The target was the bifunctional protein PyrR.

Target sequence: MKTILNGKQLSITIDRLCHQLIENHLQFEQTVLIGLQPRGIFLSDRIYNTLRKLLPDAKIQYGKLDITFYRDDFNKGKGLHVPNETSIEFSIENKKVILIDDVLYTGRTIRSALDAMLDFGRPASVELLTLIDRRFSRQLPIQPDYTGRTIDAFISQKVKVLWEERDGKDEVILVD

Starting minibinder sequence: MSERERVGRRVFRELREMYERRDPEYGEIVRRLERLFERDPEGFSRLMSRLFDELLELEERNN

Modelled complex:
Amino acid sequence: MKTILNGKQLSITIDRLCHQLIENHLQFEQTVLIGLQPRGIFLSDRIYNTLRKLLPDAKIQYGKLDITFYRDDFNKGKGLHVPNETSIEFSIENKKVILIDDVLYTGRTIRSALDAMLDFGRPASVELLTLIDRRFSRQLPIQPDYTGRTIDAFISQKVKVLWEERDGKDEVILVD
Amino acid sequence: MSERERVGRRVFRELREMYERRDPEYGEIVRRLERLFERDPEGFSRLMSRLFDELLELEERNN
């Protein structure tokens, strides 16, 4: 077990990601945030809350997207899936969309998200924000626009992102 | 003053207040970069990148 980011490093990294978003989107007038269920929403909640603190006058639209029915392995023997409900109360038509997930691995989750979000409009553009990029494990031509930390890990290793509100502490670890 | 400069000033101020509350040493780093930004507002991206590099380096030393 190896710590990639302790809780304070994670907080600083999230603040940096927020600054990079502000640099490109300023007051988010034509930009919306979409966090991916089930695990990406812990990151997107933190990002959304920090952006509101940094930009108290901005009206930032934020939603959550469930991709269960859009996965290409939906019918494989994963057992019974209880989908989390998508929570997007706005149109993404002609908007800049920031997709947020905690770990980018094969890219298949992101491919599913791109399909799923079309139910809410055709965006002008989509950017990808990930906390952890496992850059050599990609199976699709998908790259993040914003990255917290890039890691090179053996395929047998797993990245776990721990959140205070779910796991009792904020931490990113690499498990053998 | 441009919108980018106005937003940048707001961001630096909020970050200074956030980090000073955590630890004066972290706040001092933010304050120093804030002063550099005031003298070179076009350097916002570069100064913010440097700021977060310095904050992470300090956290590594204190950990």

All structures and binding outcomes described here were predicted by computation, not measured.

## Variant 1: R22A+F44W+S49D

Scoring of R22A+F44W+S49D placed it above the starting design in predicted binding. Binder Ser49 had only grazed target His19, whereas Asp49 made a salt bridge and a backbone hydrogen bond with target Arg16. Ala22 gave up a hydrogen bond to target Ser11, and Trp44 did not hold the phenylalanine's contact with target His19. No single replacement could be credited, and all three were carried forward.

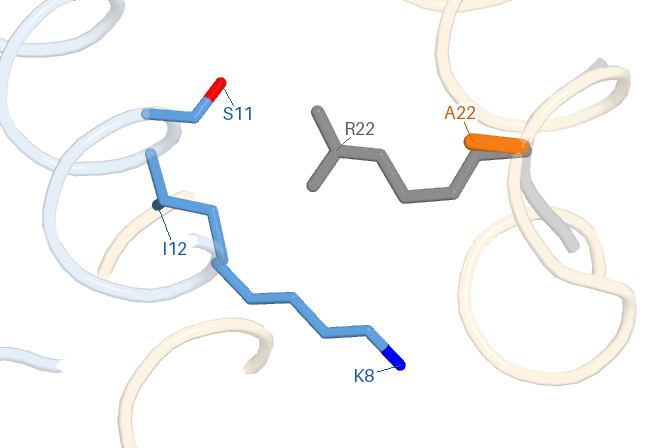
R22A near target Lys8, Ser11 and Ile12, with the old side chain gray, the new one orange and target residues blue. Dashes in these pictures mark polar contacts in a single prediction; the text goes by what most predictions agree on, which may be fewer bonds.

## Variant 2: M48N+E59K+N63S

M48N+E59K+N63S was predicted to impair binding severely. In helix 3, Asn48 kept the methionine's contact with target His19 and added a hydrogen bond, but offered less nonpolar surface. Lys59 put a positive charge beside target Lys8, and Ser63 lost the terminal hydrogen bond to target Asn6. Any of these could have contributed.

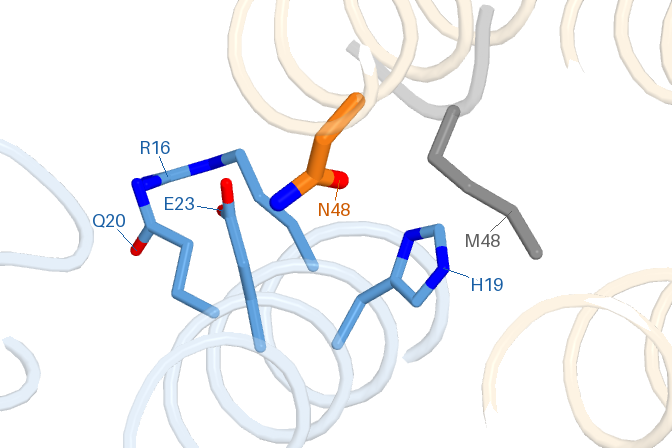
M48N among target Arg16, His19, Gln20 and Glu23.

## Variant 3: E60D

Predicted affinity following E60D was maintained relative to the best design so far. Both acids hydrogen-bonded to target Gln9 from the end of helix 3, suggesting that the shorter one had enough reach. Glu60 stayed.

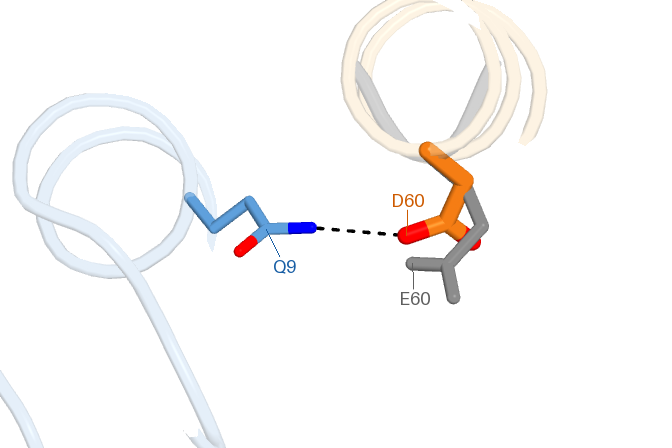
E60D beside target Gln9.

## Variant 4: E3I

Scoring of E3I put its predicted binding level with the best design so far. Early in helix 1, Glu3 had rested against target Leu26, close to the like charge of target Glu29. Isoleucine removed that charge but hardly reached Leu26, so the effects may have cancelled. It was not adopted.

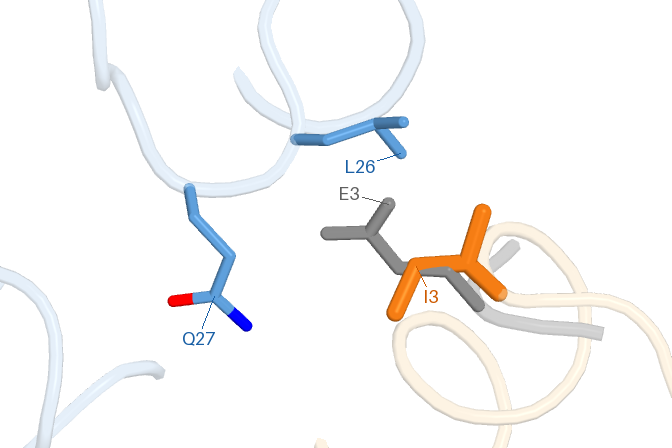
E3I near target Leu26 and Gln27.

## Variant 5: V7Y

V7Y greatly impaired modelled binding. Binder Val7 had touched Leu26 in a target loop. Tyrosine kept that contact, reached target Gln27 and Leu55, and hydrogen-bonded to Gln27, while binder Asn63 lost its bond to target Asn6. The added contacts did not explain the decline, though a bulky ring might have shifted how the binder sat.

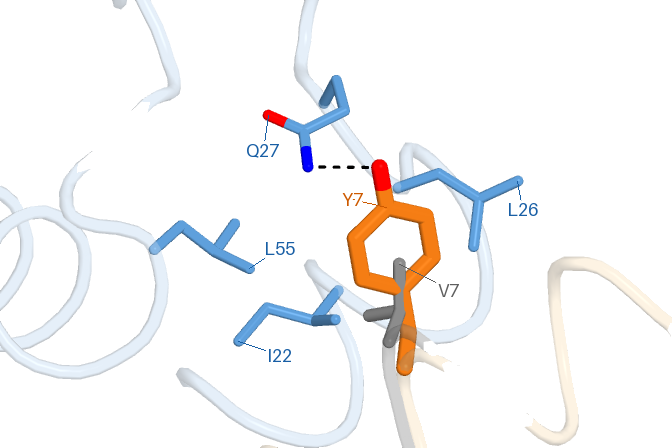
V7Y with target Ile22, Leu26, Gln27 and Leu55.

## Variant 6: D49S

Computed affinity held steady after D49S. Restoring serine removed the salt bridge and backbone hydrogen bond with target Arg16, so these appeared dispensable. The first variant's gain therefore probably owed more to R22A, F44W or both. Asp49 nevertheless remained in the design.

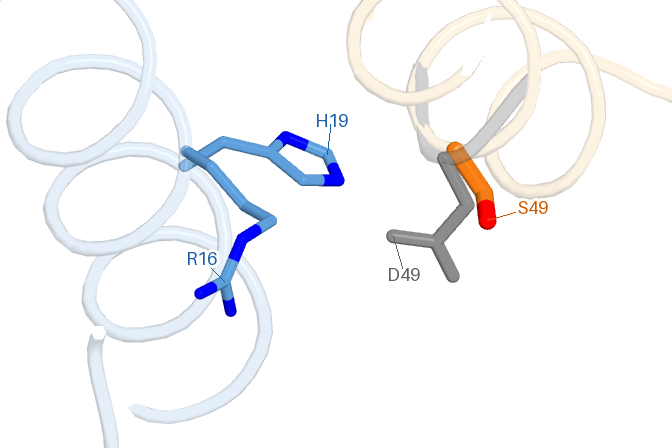
D49S beside target Arg16 and His19.

## Variant 7: R10M

R10M ranked alongside the best design so far in predicted binding. In helix 1, Arg10 had lain against target Pro56, while methionine only brushed target Gln27, Leu54 and Leu55. Neither the charge nor the proline contact seemed essential, and the replacement was not kept.

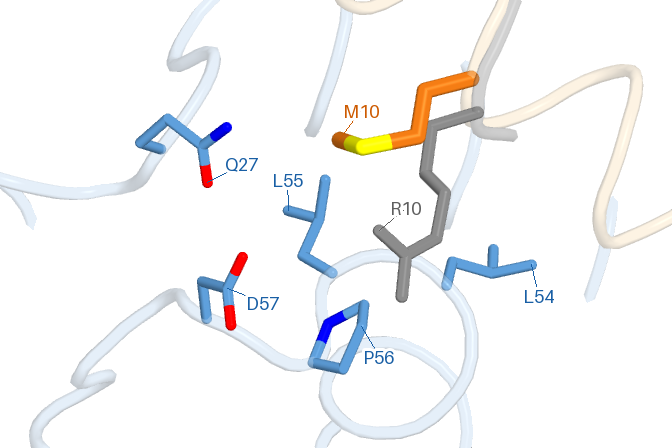
R10M near target Gln27, Leu54, Leu55 and Pro56.

## Variant 8: F52H

F52H was predicted to weaken binding sharply. From the middle of helix 3, Phe52 had spread across target Asp15, Arg16 and His19. Histidine touched target Ile12 and Arg16 only, and binder Val11 and Leu15 lost contacts with target Leu54 and Asp15, respectively. The smaller, more polar ring probably covered this stretch of target helix poorly.

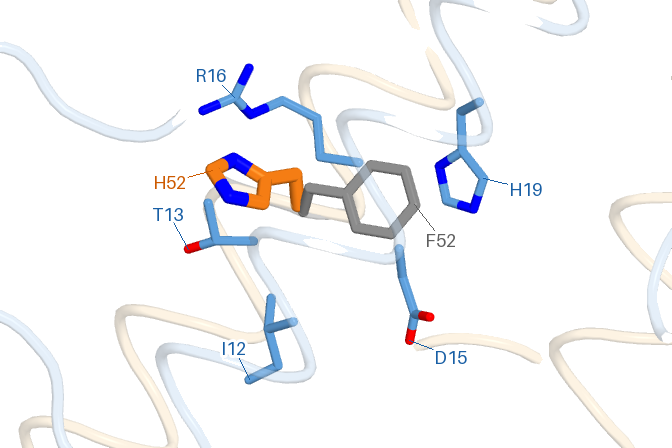
F52H against target Ile12, Asp15, Arg16 and His19.

## Variant 9: S45I+D53E+E60I

Expected affinity fell steeply following S45I+D53E+E60I, all in helix 3. Ile45 traded a hydrogen bond with target Glu23 for packing, and Ile60 gave up one with target Gln9. Glu53 kept the aspartate's charge but lost its salt bridge to target Arg16, suggesting that length mattered. The costs of these polar losses could not be separated.

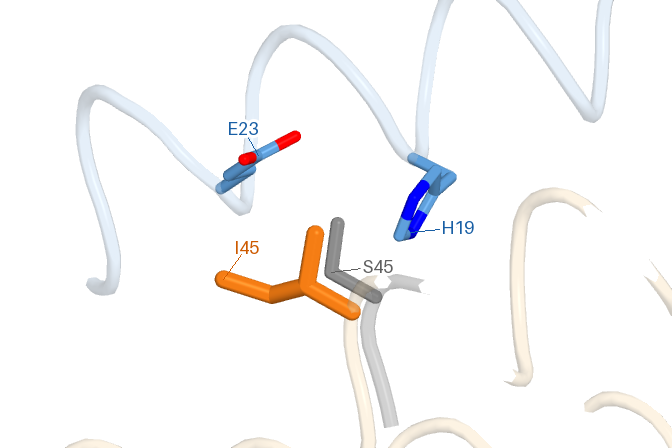
S45I beside target His19 and Glu23.

## Variant 10: E3Y+V7M+D49Q

Scoring of E3Y+V7M+D49Q placed its predicted binding far below the best design so far. Tyr3 stayed on target Leu26 and added a hydrogen bond to target Gln27, Met7 moved from target Leu26 to Leu55, and Gln49 lost hold of target Arg16. The earlier single replacements made position 7 the likeliest cause, without establishing it.

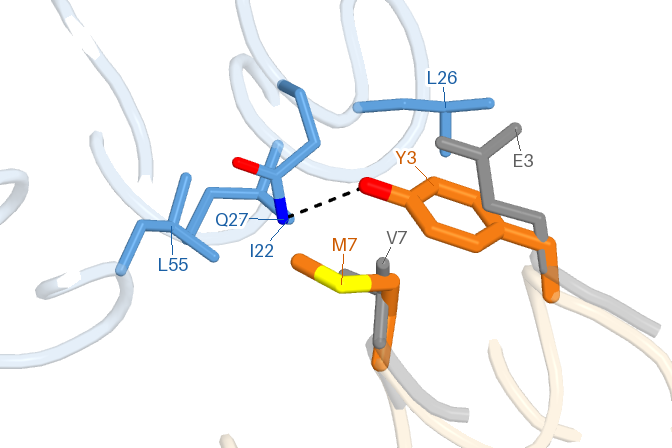
V7M and E3Y with target Ile22, Leu26, Gln27 and Leu55.

## Variant 11: Y19H+D53T+L56T

Y19H+D53T+L56T badly impaired computed binding. His19 in binder helix 1 preserved the tyrosine's hydrogen bond to target Asp15. In helix 3, Thr53 lost the salt bridge to target Arg16, and Thr56 only skimmed target Ile12, where leucine had covered both Gln9 and Ile12. New contacts with target Asn6, Lys8 and Gln9 apparently did not compensate.

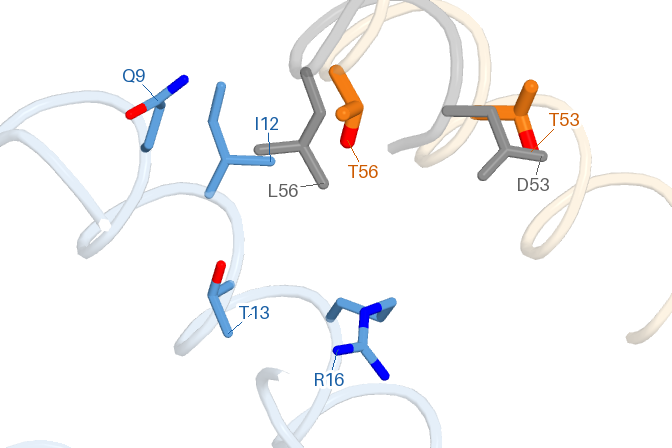
L56T and D53T facing target Gln9, Ile12, Thr13 and Arg16.

## Variant 12: V11I+Y26F+D53S

Predicted affinity decreased following V11I+Y26F+D53S. Ile11 kept the valine's contact with target Ile22 but not with Leu54, and Phe26 in helix 2 loosened the tyrosine's contact with target Ile12. Ser53 lost the bridge to target Arg16, a recurring feature of lower-ranked variants, though again accompanied by other changes.

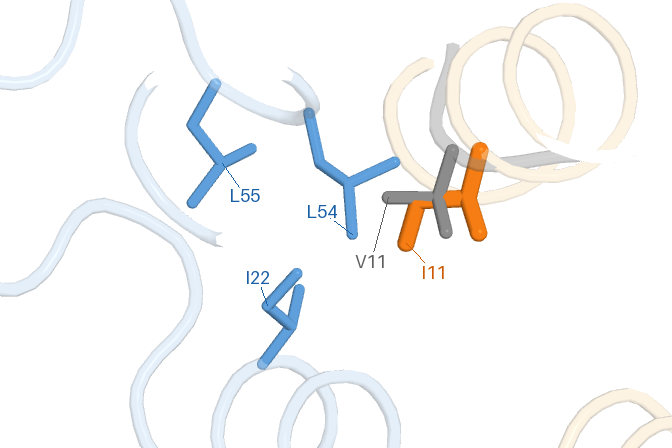
V11I near target Ile22, Leu54 and Leu55.

## Variant 13: E14Q

E14Q scored level with the best design so far for predicted binding. Glutamate and glutamine both leaned on target Leu54 from helix 1, suggesting that this contact did not depend on charge. Glu14 was retained.

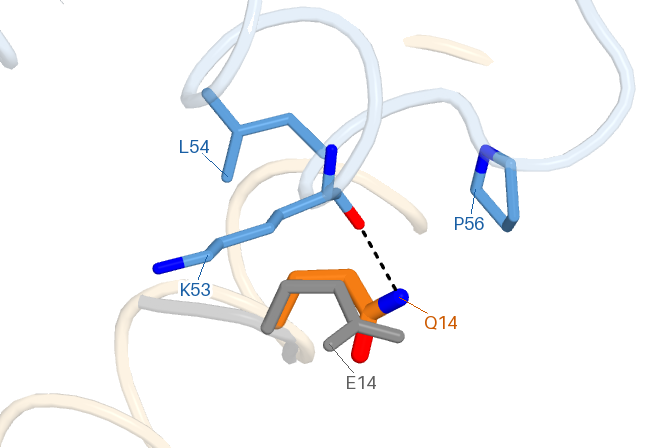
E14Q beside target Lys53, Leu54 and Pro56.

## Variant 14: V7F+D49K+D53W

V7F+D49K+D53W was predicted to harm binding greatly. The binder could not be placed reliably, so its new contacts were unknown. Phe7 added bulk where valine had met target Leu26, and both aspartates that had paired with target Arg16 were gone, one replaced by a positive charge. Crowding and repulsion were plausible causes.

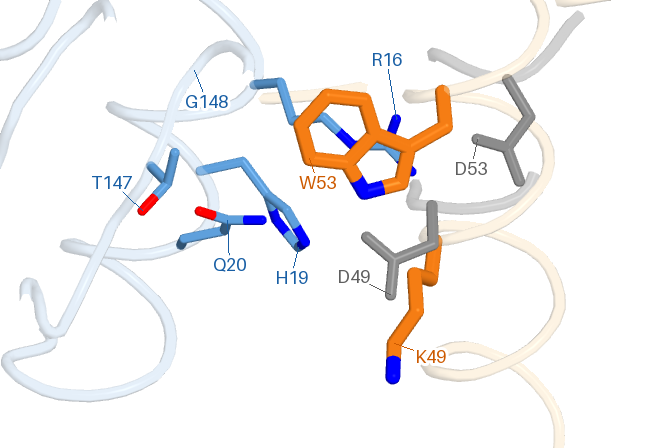
D53W and D49K near target Arg16, His19 and Gln20, with the variant laid onto the earlier design's pose.

## Variant 15: L55N

Modelled affinity dropped sharply after L55N, and no dependable bound arrangement emerged. Binder Leu55 had sat against target Ile12. Asparagine is polar and a poor partner for an aliphatic side chain, so the result suggested that this hydrophobic contact anchored helix 3.

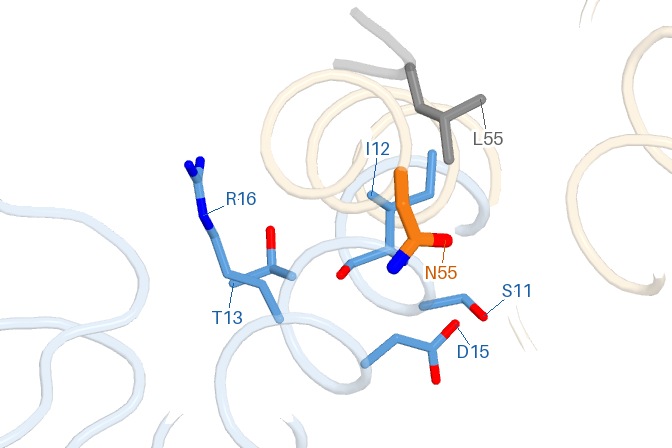
L55N near target Ser11, Ile12 and Asp15, with the variant superimposed on the earlier design's pose.

## Variant 16: R10T+E14A+L56E

Scoring of R10T+E14A+L56E left predicted binding about equal to the best design so far. Thr10 kept only a faint contact with target Pro56, while Ala14 still reached target Leu54. Glu56 exchanged the leucine's packing against target Gln9 and Ile12 for a salt bridge with Arg16, which may have offset the loss. None was carried forward.

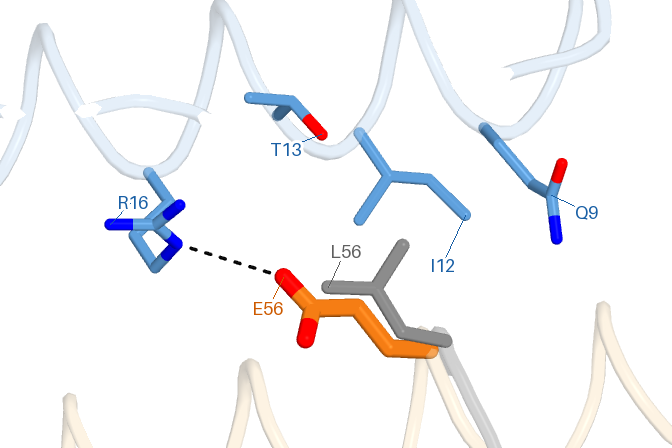
L56E with target Gln9, Ile12, Thr13 and Arg16.

## Variant 17: E59A

E59A improved predicted binding and became part of the best design so far. Alanine touched target Lys8, as glutamate had. Binder Tyr19, Tyr26 and Trp44 gained contacts with target Ile12, Lys8 and Ile22, respectively, while binder Arg4, Val11 and Leu15 lost some of theirs. A small, helix-favoring residue may have let the binder settle better, but the local contact alone did not explain the gain.

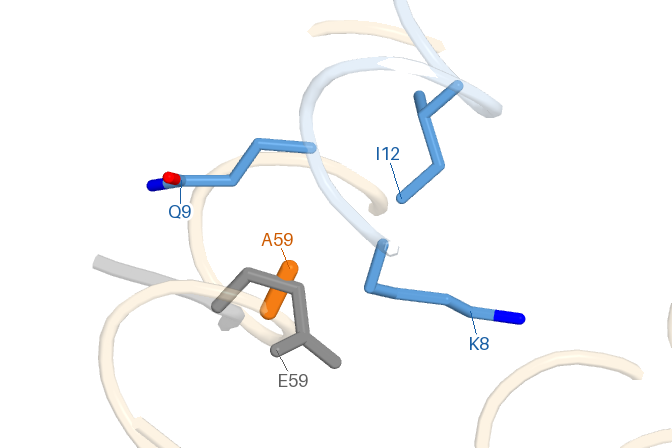
E59A beside target Lys8, Gln9 and Ile12.

## Variant 18: E14A+M18R+L56R

Against that new reference, computed affinity decreased following E14A+M18R+L56R. Ala14 stayed on target Leu54, and Arg18 formed a salt bridge with target Asp15, which methionine had scarcely reached. Arg56, however, lost the leucine's packing against target Gln9 and Ile12 and approached the like charge of target Arg16, possibly outweighing the new bridge.

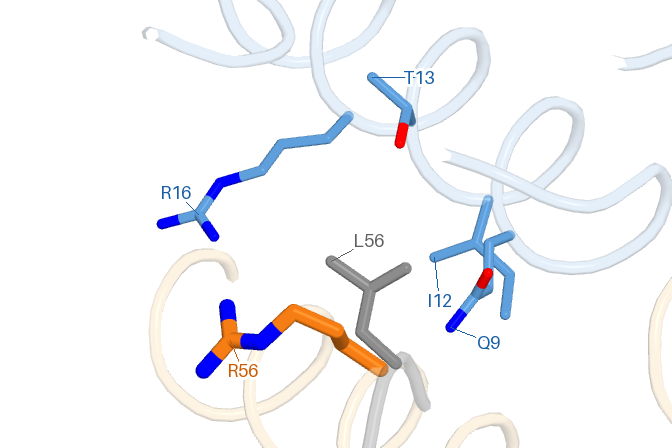
L56R facing target Gln9, Ile12, Thr13 and Arg16.

## Variant 19: M18R+A22L+L56R

M18R+A22L+L56R ranked below the best design so far in predicted binding. Arg18 again paired with target Asp15 but also lay near positively charged target Lys53. Leu22 firmed up the alanine's faint contact with target Lys8, while Arg56 only grazed target Ile12. Because M18R and L56R always appeared together, neither could be blamed alone.

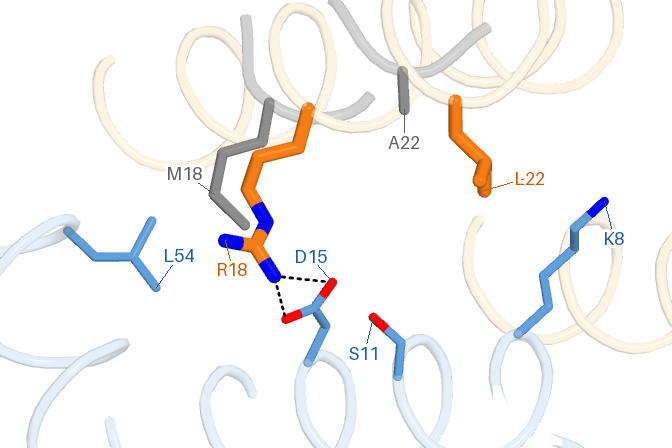
M18R and A22L near target Lys8, Ser11, Asp15 and Leu54.

## The resulting design and what the target favored

The best design overall was R22A+F44W+S49D+E59A, which ranked above the start in predicted binding and had a confidently modelled interface.

Final sequence: MSERERVGRRVFRELREMYERADPEYGEIVRRLERLFERDPEGWSRLMDRLFDELLELAERNN

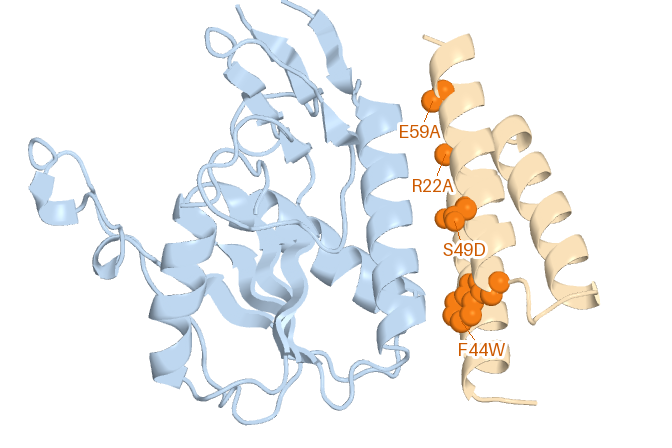
The whole final complex, with the target pale blue, the binder pale orange and the side chains that differ from the start as orange spheres.

The predictions favored a hydrophobic face laid along the target helix from Ile12 to His19. The clearest evidence was for binder Phe52, a nonpolar ring spanning that stretch, and binder Leu55, an aliphatic partner for target Ile12. Binder Met48 on target His19 was also supported, though only by a combined variant. In the final model, binder Trp44 extended this face over target His19, Ile22, Glu23 and Leu26.

Small side chains were favored toward the ends of the interface: binder Val7 against target Leu26, and binder Ala59 against target Lys8. Near target Arg16, the predictions favored keeping binder Asp53. Every variant that replaced it fared worse, although none changed it alone, whereas the bridge from binder Asp49 was dispensable. Binder Ser45, hydrogen-bonded to target Glu23, had more tentative support. Binder positions 3, 10, 14 and 60 tolerated the single replacements tried, without gain.

The predictions argued against polar replacements at binder positions 52 and 55, bulk at position 7 and, less certainly, positive charge near target Arg16. An extra hydrogen bond or salt bridge was not in itself a sign of better predicted binding.